Side-chain changes in a minibinder against RusA

A tryptophan, with its broad, flat ring, stands out from an alanine-rich helix on the target, the crossover junction endodeoxyribonuclease RusA from Alphaproteobacteria. That helix, a strand near the start of the chain and a stretch near its end make up most of the site facing a 66-residue minibinder.

The target sequence: MIQLPWPSSELSGHQSGRWRHKAPIVAKHRAWAKAAAMAAGASEFRGAGDIRVIVTFYPPNRRGDRVNFPNRMKPYFDGIADALKVNDSRFLPSYHFAEPVAGGKVVVVIG

The starting binder: QPLNFLFGPALNRAADIILEGRREERELGRKSPAYEAILRNVSPGEFRILEDYAADLEAWLRALAQ

Co-folded model of the target and the binder:
């Protein structure tokens, strides 16, 4: 189980043409997810085929559209993939939406 | 975006290792095994990002203590 900070709203919306403004934010979330996965005991993933990844959103409040939350997840997936030493193209994600908690979080479970 | 330090225990543990490891290296001239493991497994850019996270966590903890 990998718990991560609520992803920045800067990661959602139109990505093309604005990469220079978002690159530090992307790199930050990627590094966070890599470190969190390593600290959670993630190790080199062996085998082939799809890797199920269960994502649960705990938003910081009741604002925002749930359908947009997954748009923020790419840097986190990349960081987890870095820790597992796999390509994130192998991830088969499913998304779940829980009640808000103060400050928000995302919980990622592999398998 | 405000960080939720209460819900990231694994990331906070990595941050604590960095804070303690840098202090120990500065004061004693050696690196703990846990700190060396972080240095071995992350790039310099990733390390700087984690240092920034650790600084924010430390500031948040100080604010809570007051």
């Amino acid at each position: 189980m990998i718990q991560l900070p609520w992803p920045s709203s800067e990661l959602s919306g139109h990505q093309s043409g604005r990469w220079r403004h978002k690159a530090p934010i992307v790199a930050k979330h990627r590094a966070w997810a890599k470190a969190a996965a390593m600290a959670a005991g993630a190790s080199e993933f062996r085998g082939a085929g799809d890797i199920r990844v269960i994502v649960t959103f705990y938003p910081p409040n009741r604002r925002g559209d749930r359908v947009n939350f997954p748009n923020r997840m790419k840097p986190y997936f990349d960081g987890i993939a870095d820790a597992l030493k796999v390509n994130d193209s192998r991830f088969l994600p499913s998304y779940h939406f829980a009640e808000p908690v103060a400050g928000g979080k995302v919980v990622v479970v592999i398998g | 975006q405000p960080l939720n330090f209460l819900f990231g225990p694994a990331l906070n543990r990595a941050a604590d290792i960095i804070l303690e490891g840098r202090r120990e290296e500065r004061e004693l001239g050696r690196k703990s095994p846990a700190y060396e493991a972080i240095l071995r497994n992350v790039s310099p850019g990733e390390f700087r990002i984690l240092e920034d996270y650790a600084a924010d966590l430390e500031a948040w903890l100080r604010a809570l203590a007051q």

Every structure and every shift in binding described here comes from computation, with nothing measured in a lab. In the starting model, the binder's first and third helices lie against the target helix that carries Trp32, while its opening loop reaches toward target residues Val101 to Lys105. Each mutant makes one change to the best design so far and is compared with it.

1. What's the binding verdict on Y53D? Unfavorable: predicted binding is much weaker. The binder's Tyr53, in the third helix, rests against the target's Trp32, and with aspartate there the model finds no reliable placement for the binder. A short, charged side chain is probably a poor substitute for one aromatic ring meeting another. Tyr53 stays.

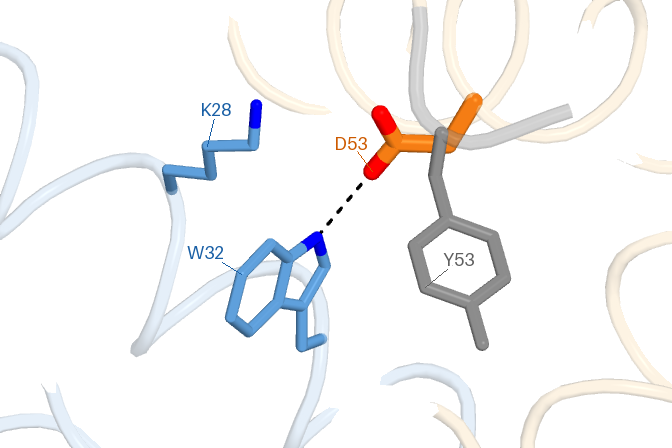
Y53D beside target Lys28 and Trp32, with the old side chain in gray, the new one in orange and the target's residues in blue. The close-ups each come from a single predicted structure, whose polar contacts are dashed; the text counts only contacts that most of the models share.

2. Is the binder improved by F7Q? It appears so, as computed binding strengthens. In the opening loop, Phe7 touches the target's Val101 and Lys105. Glutamine gives up Val101, keeps Lys105 and makes a backbone hydrogen bond to target Gln3, so the gain may come from how the loop settles. F7Q is carried forward.

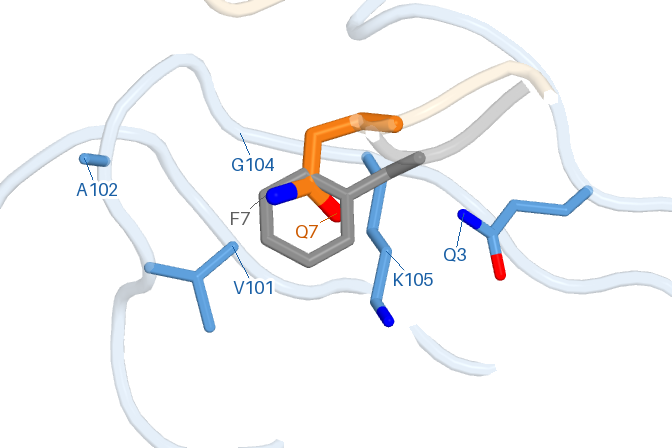
F7Q with target Gln3, Val101, Ala102 and Lys105.

3. Is the L11V mutant a better binder than the best design so far? No, it is predicted to be far poorer. From the first helix, Leu11 reaches the target's Pro5 and Trp32, whereas the valine version cannot be positioned with confidence. Valine is shorter and less suited to helices, and either trait could matter. Leucine remains.

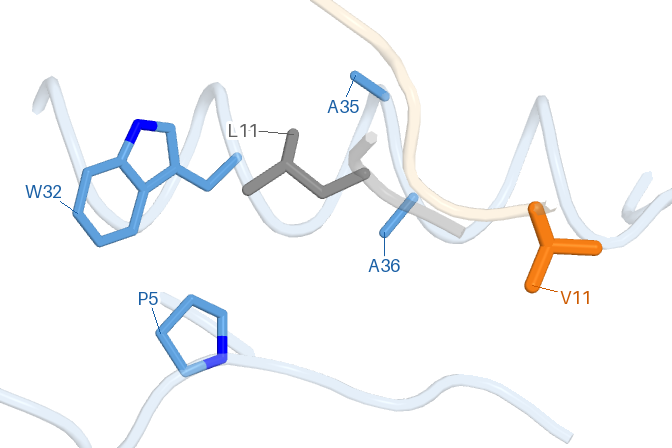
L11V laid onto the earlier design's pose, near target Pro5, Trp32, Ala35 and Ala36.

4. What happens to binding with E46L? It drops sharply in the prediction. Glu46, in the binder's third helix, lies against target Ala31 and Lys34 and forms a salt bridge with that lysine, though it also sits near the negative charge of target Asp82. Leucine leaves no dependable bound arrangement, suggesting that the salt bridge outweighs the repulsion. Glu46 is kept.

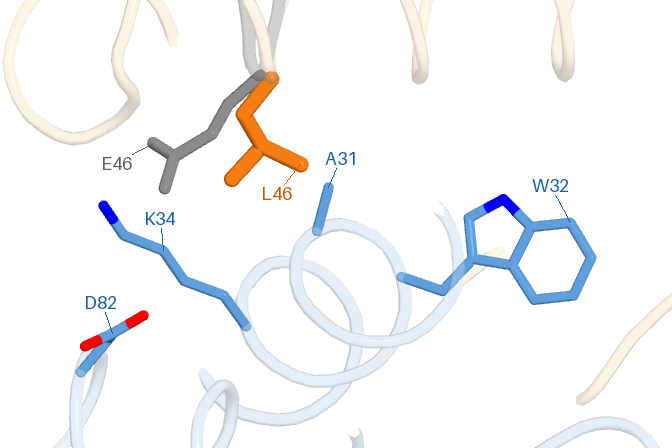
E46L superimposed on the earlier design's pose, with target Ala31, Trp32, Lys34 and Asp82.

5. What's the verdict on Q7M? Unfavorable, with weaker binding expected. Like glutamine, methionine at this loop position contacts the target's Lys105 and hydrogen bonds through its backbone to the target's Gln3. The contacts therefore don't explain the loss. The design keeps Gln7.

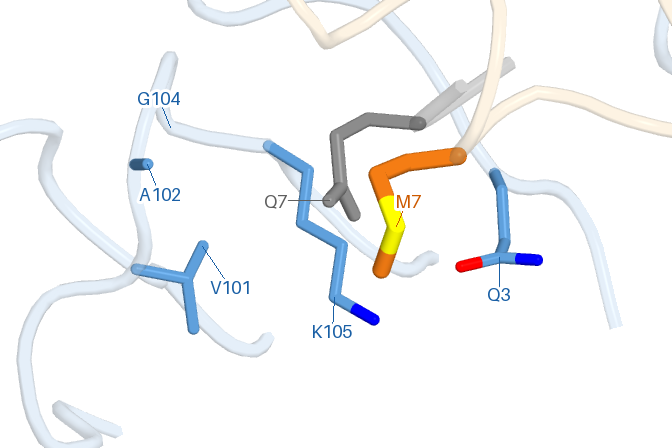
Q7M near target Gln3, Val101, Ala102 and Lys105.

6. Does R13Q improve the binder? It appears not; modelled binding worsens. Arg13, in the first helix, only grazes the target's Ala39 and Ala40, while glutamine settles against Ala39. Closer contact brings no benefit here, and the cause of the decline is unclear. Arginine stays.

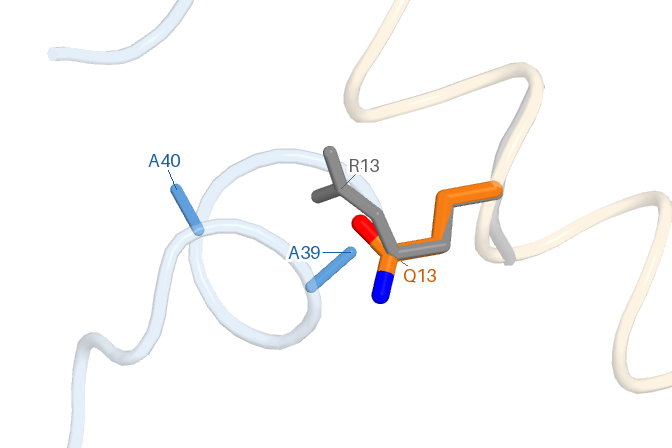
R13Q next to target Ala39 and Ala40.

7. Does the N4V mutant bind better than the best design so far? No, it is a poorer binder by prediction. Asn4, in the opening loop, brushes target Gly103 and Gly104. Valine meets target Pro5 instead, and the binder's Gln7 picks up Gly104. Asparagine tolerates backbone shapes that valine resists, which may matter more than the added contacts. Asn4 is retained.

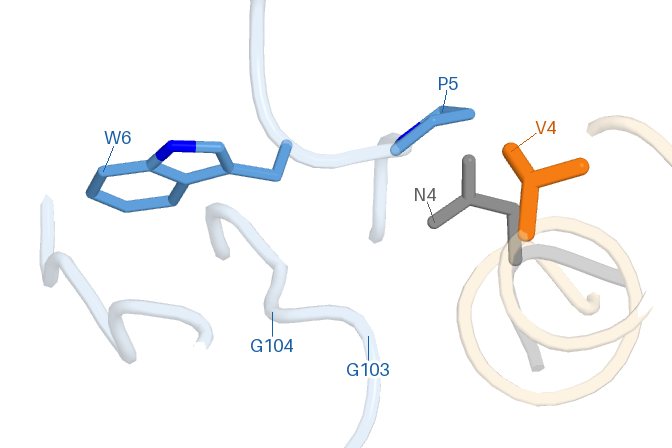
N4V among target Pro5, Trp6, Gly103 and Gly104.

8. What happens if we go with P9I? Computed binding gets much weaker. Pro9 sits at the start of the binder's first helix, against the target's Gln3. Isoleucine hardly reaches that residue, the binder shifts, and its Gln7 loses contact with target Lys105. A bulkier, branched side chain may fit badly where loop meets helix. The change is dropped.

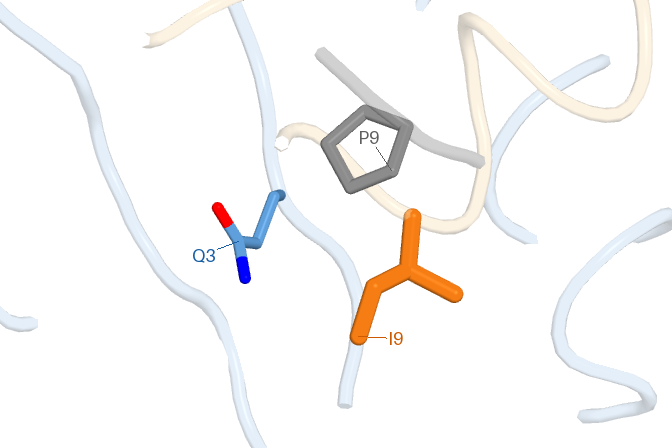
P9I beside target Gln3.

9. What's the binding verdict on I49V? Strongly unfavorable, according to the prediction. In the third helix, Ile49 spans the target's Ala27, Lys28 and Ala31. Valine, one carbon smaller, keeps the latter two but loses Ala27. Isoleucine's extra reach seems to matter for covering this patch, and Ile49 stays.

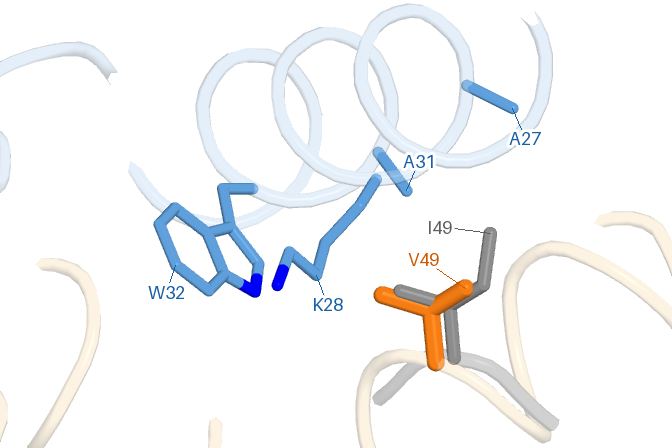
I49V facing target Ala27, Lys28, Ala31 and Trp32.

10. Is the binder improved by G8F? It appears so, with stronger binding predicted. Gly8, in the opening loop, only skims target Gln3, whereas phenylalanine lies across the target's Gln3, Leu4 and Pro5, probably covering strand surface that glycine leaves bare. Elsewhere, binder Leu3 gains target Pro5, binder Ala10 gains target Ala40, and binder Gln7 hydrogen bonds to the backbone of target Ala102, although binder Pro9 loses Gln3. G8F joins the design.

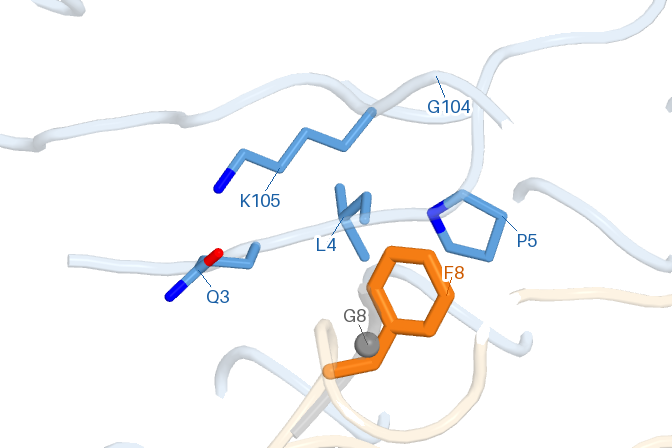
G8F with target Gln3, Leu4, Pro5 and Lys105.

11. Is the E46D version better than the best design so far? No, it is expected to bind far more weakly. Aspartate keeps the negative charge on the third helix and still touches target Ala31, but loses both the packing and the salt bridge with target Lys34. The charge apparently needs glutamate's longer arm, so Glu46 remains.

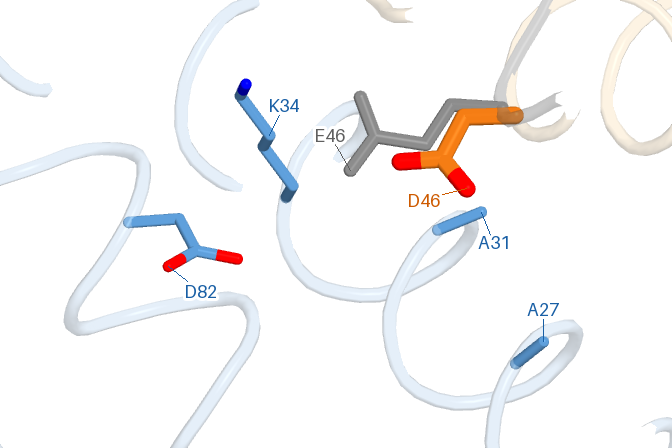
E46D near target Ala27, Ala31, Lys34 and Asp82.

12. What does F8N do to binding? It weakens in the model. Of the target strand residues under the binder's Phe8, asparagine holds only Pro5. Binder Ala10 loses target Ala40, and binder Gln7 switches its hydrogen bond from target Ala102 to Lys105. Binder Leu3 gains target Trp32 and binder Asn4 bonds to Ala102's backbone, but these seem not to repay the lost ring. Phe8 stays.

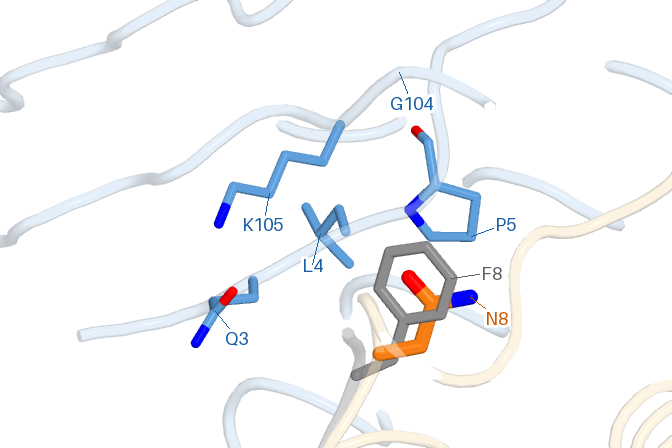
F8N alongside target Gln3, Leu4, Pro5 and Lys105.

13. What's the verdict on E46Y? Unfavorable, with a large loss in computed binding. Tyrosine preserves the third helix's contact with target Ala31 and Lys34, and adds packing and a hydrogen bond with target Arg30. Like leucine and aspartate, however, it makes no salt bridge to Lys34, the likeliest shared cause. Glutamate is kept.

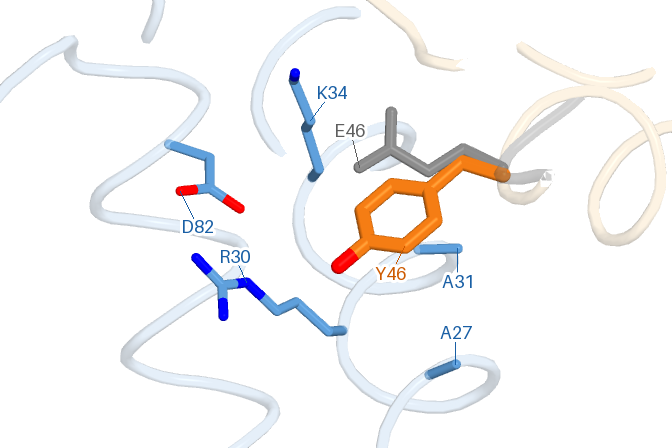
E46Y with target Arg30, Ala31, Lys34 and Asp82.

14. Does L6E improve the binder? It appears so, since predicted binding rises. Neither side chain at this loop position holds a lasting contact with the target. Nearby, binder Leu3 gains target Trp32, binder Gln7 moves its hydrogen bond from target Ala102 to Lys105, and binder Ala10 leaves target Ala40. The benefit may be indirect, with a water-friendly glutamate helping the loop settle differently. L6E is carried forward.

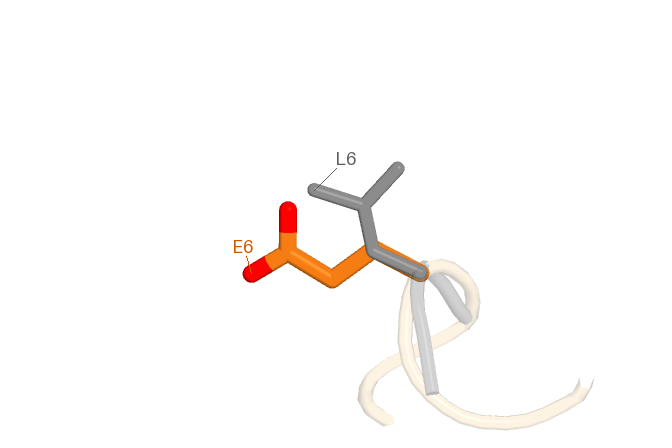
L6E, with no target residue near enough to be drawn.

15. Does the R13E mutant outdo the best design so far? No, they are predicted to be on par. In this design Arg13, on the first helix, hydrogen bonds to the backbone of target Ala39, while glutamate simply rests against that residue. Positive charge seems dispensable, though the contacts don't explain why glutamine fares worse in an earlier design. Arg13 remains.

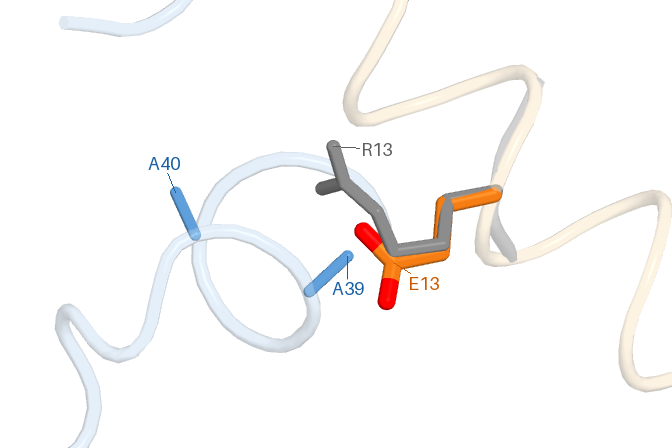
R13E beside target Ala39 and Ala40.

16. What happens to binding with Q7L? It improves in the model. Leucine gives up this loop position's hydrogen bond to target Lys105 but still lies against it. The binder's Phe8 trades target Gln3 for Lys105, while its Pro9 meets Gln3 and its Ala10 makes a backbone hydrogen bond there. Since phenylalanine and methionine trail glutamine in earlier designs, leucine's shape or its new neighbors probably count for more than oiliness alone. Q7L is adopted.

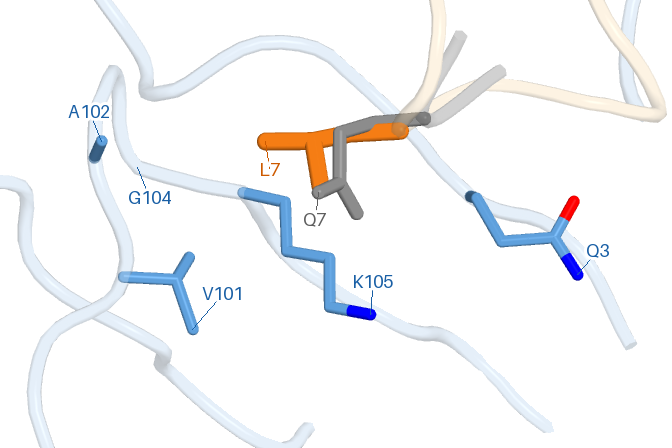
Q7L among target Gln3, Val101, Ala102 and Lys105.

17. What's the binding verdict on P9A? Indifferent: no real change is predicted. Alanine at the head of the first helix keeps only a trace of proline's contact with target Gln3. Isoleucine loosens the same contact at far greater cost, which points to its bulk or branching as the trouble. Pro9 is left in place.

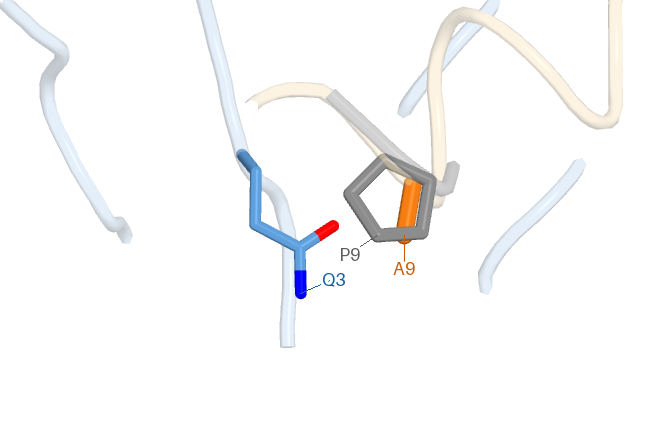
P9A next to target Gln3.

18. Is the binder improved by V42F? It appears not; computed binding is about the same. In the loop before the third helix, Val42 scarcely meets target Lys34 and Met38. Phenylalanine presses against both, and against target Ala35. Meanwhile binder Ala14 loses Ala35, and binder Ala10 exchanges its hydrogen bond to target Gln3 for contact with target Ala40. Gains and losses may cancel, and Val42 stays.

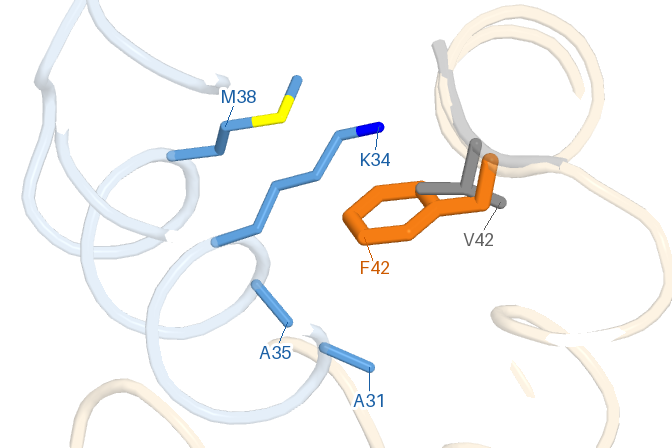
V42F facing target Ala31, Lys34, Ala35 and Met38.

19. Is the F8W mutant a better binder than the best design so far? No, it is modelled as a much poorer one. In the opening loop, Phe8 contacts target Leu4, Pro5 and Lys105. Tryptophan swaps Lys105 for target Gln3 and hydrogen bonds to Leu4's backbone. Binder Leu7 gains target Gly103 and Gly104, but binder Leu3 loses Pro5. The larger ring may crowd the loop, though the contacts hardly account for so large a drop. Phe8 is retained.

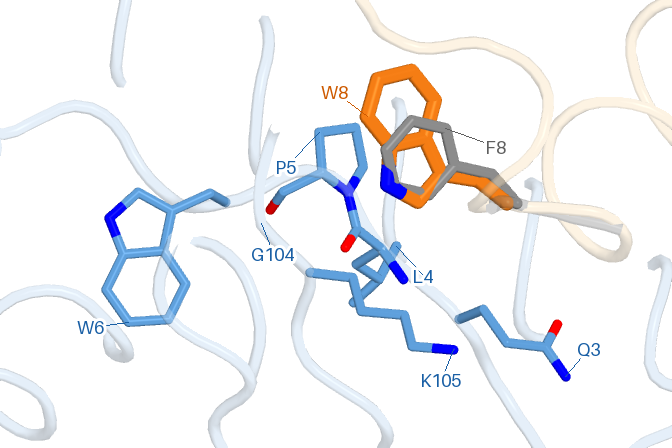
F8W with target Gln3, Leu4, Pro5, Trp6 and Lys105.

The best design overall combines L6E, F7L (by way of glutamine) and G8F, all in the opening loop. It is predicted to bind far better than the starting binder, and its interface is modelled with confidence.

Its sequence: QPLNFELFPALNRAADIILEGRREERELGRKSPAYEAILRNVSPGEFRILEDYAADLEAWLRALAQ

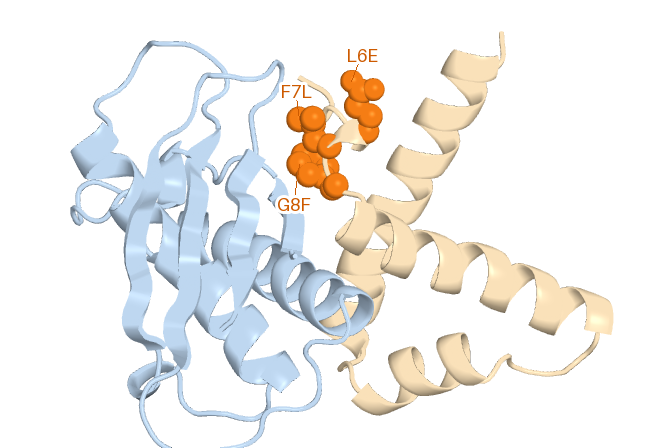
The whole final complex, with the target in pale blue, the binder in pale orange and the side chains that differ from the start as orange spheres.

So what does this target want from a binder? Along its Trp32 helix, the predictions favor hydrophobic side chains with enough reach. The binder's Tyr53 and Leu11 meet the tryptophan, and its Ile49 covers target Ala27, Lys28 and Ala31. The smaller replacement tried at each carries a large predicted cost. Binder position 46 calls for glutamate, the only residue tried there that forms a salt bridge with target Lys34.

In the binder's opening loop, the predictions favor phenylalanine at position 8, against target Leu4, Pro5 and Lys105, and leucine at position 7, also against Lys105. They prefer glutamate to leucine at binder position 6 and asparagine to valine at position 4, while position 9 accepts a compact proline or alanine. Glutamate at binder position 13 and phenylalanine at 42 make little difference.

The same predictions argue against isoleucine at binder position 9, glutamine at 13, and either a small residue or tryptophan at 8. They also warn against adding contacts for their own sake: tyrosine at 46 and tryptophan at 8 each bring a new hydrogen bond, yet both mutants are expected to bind far more weakly.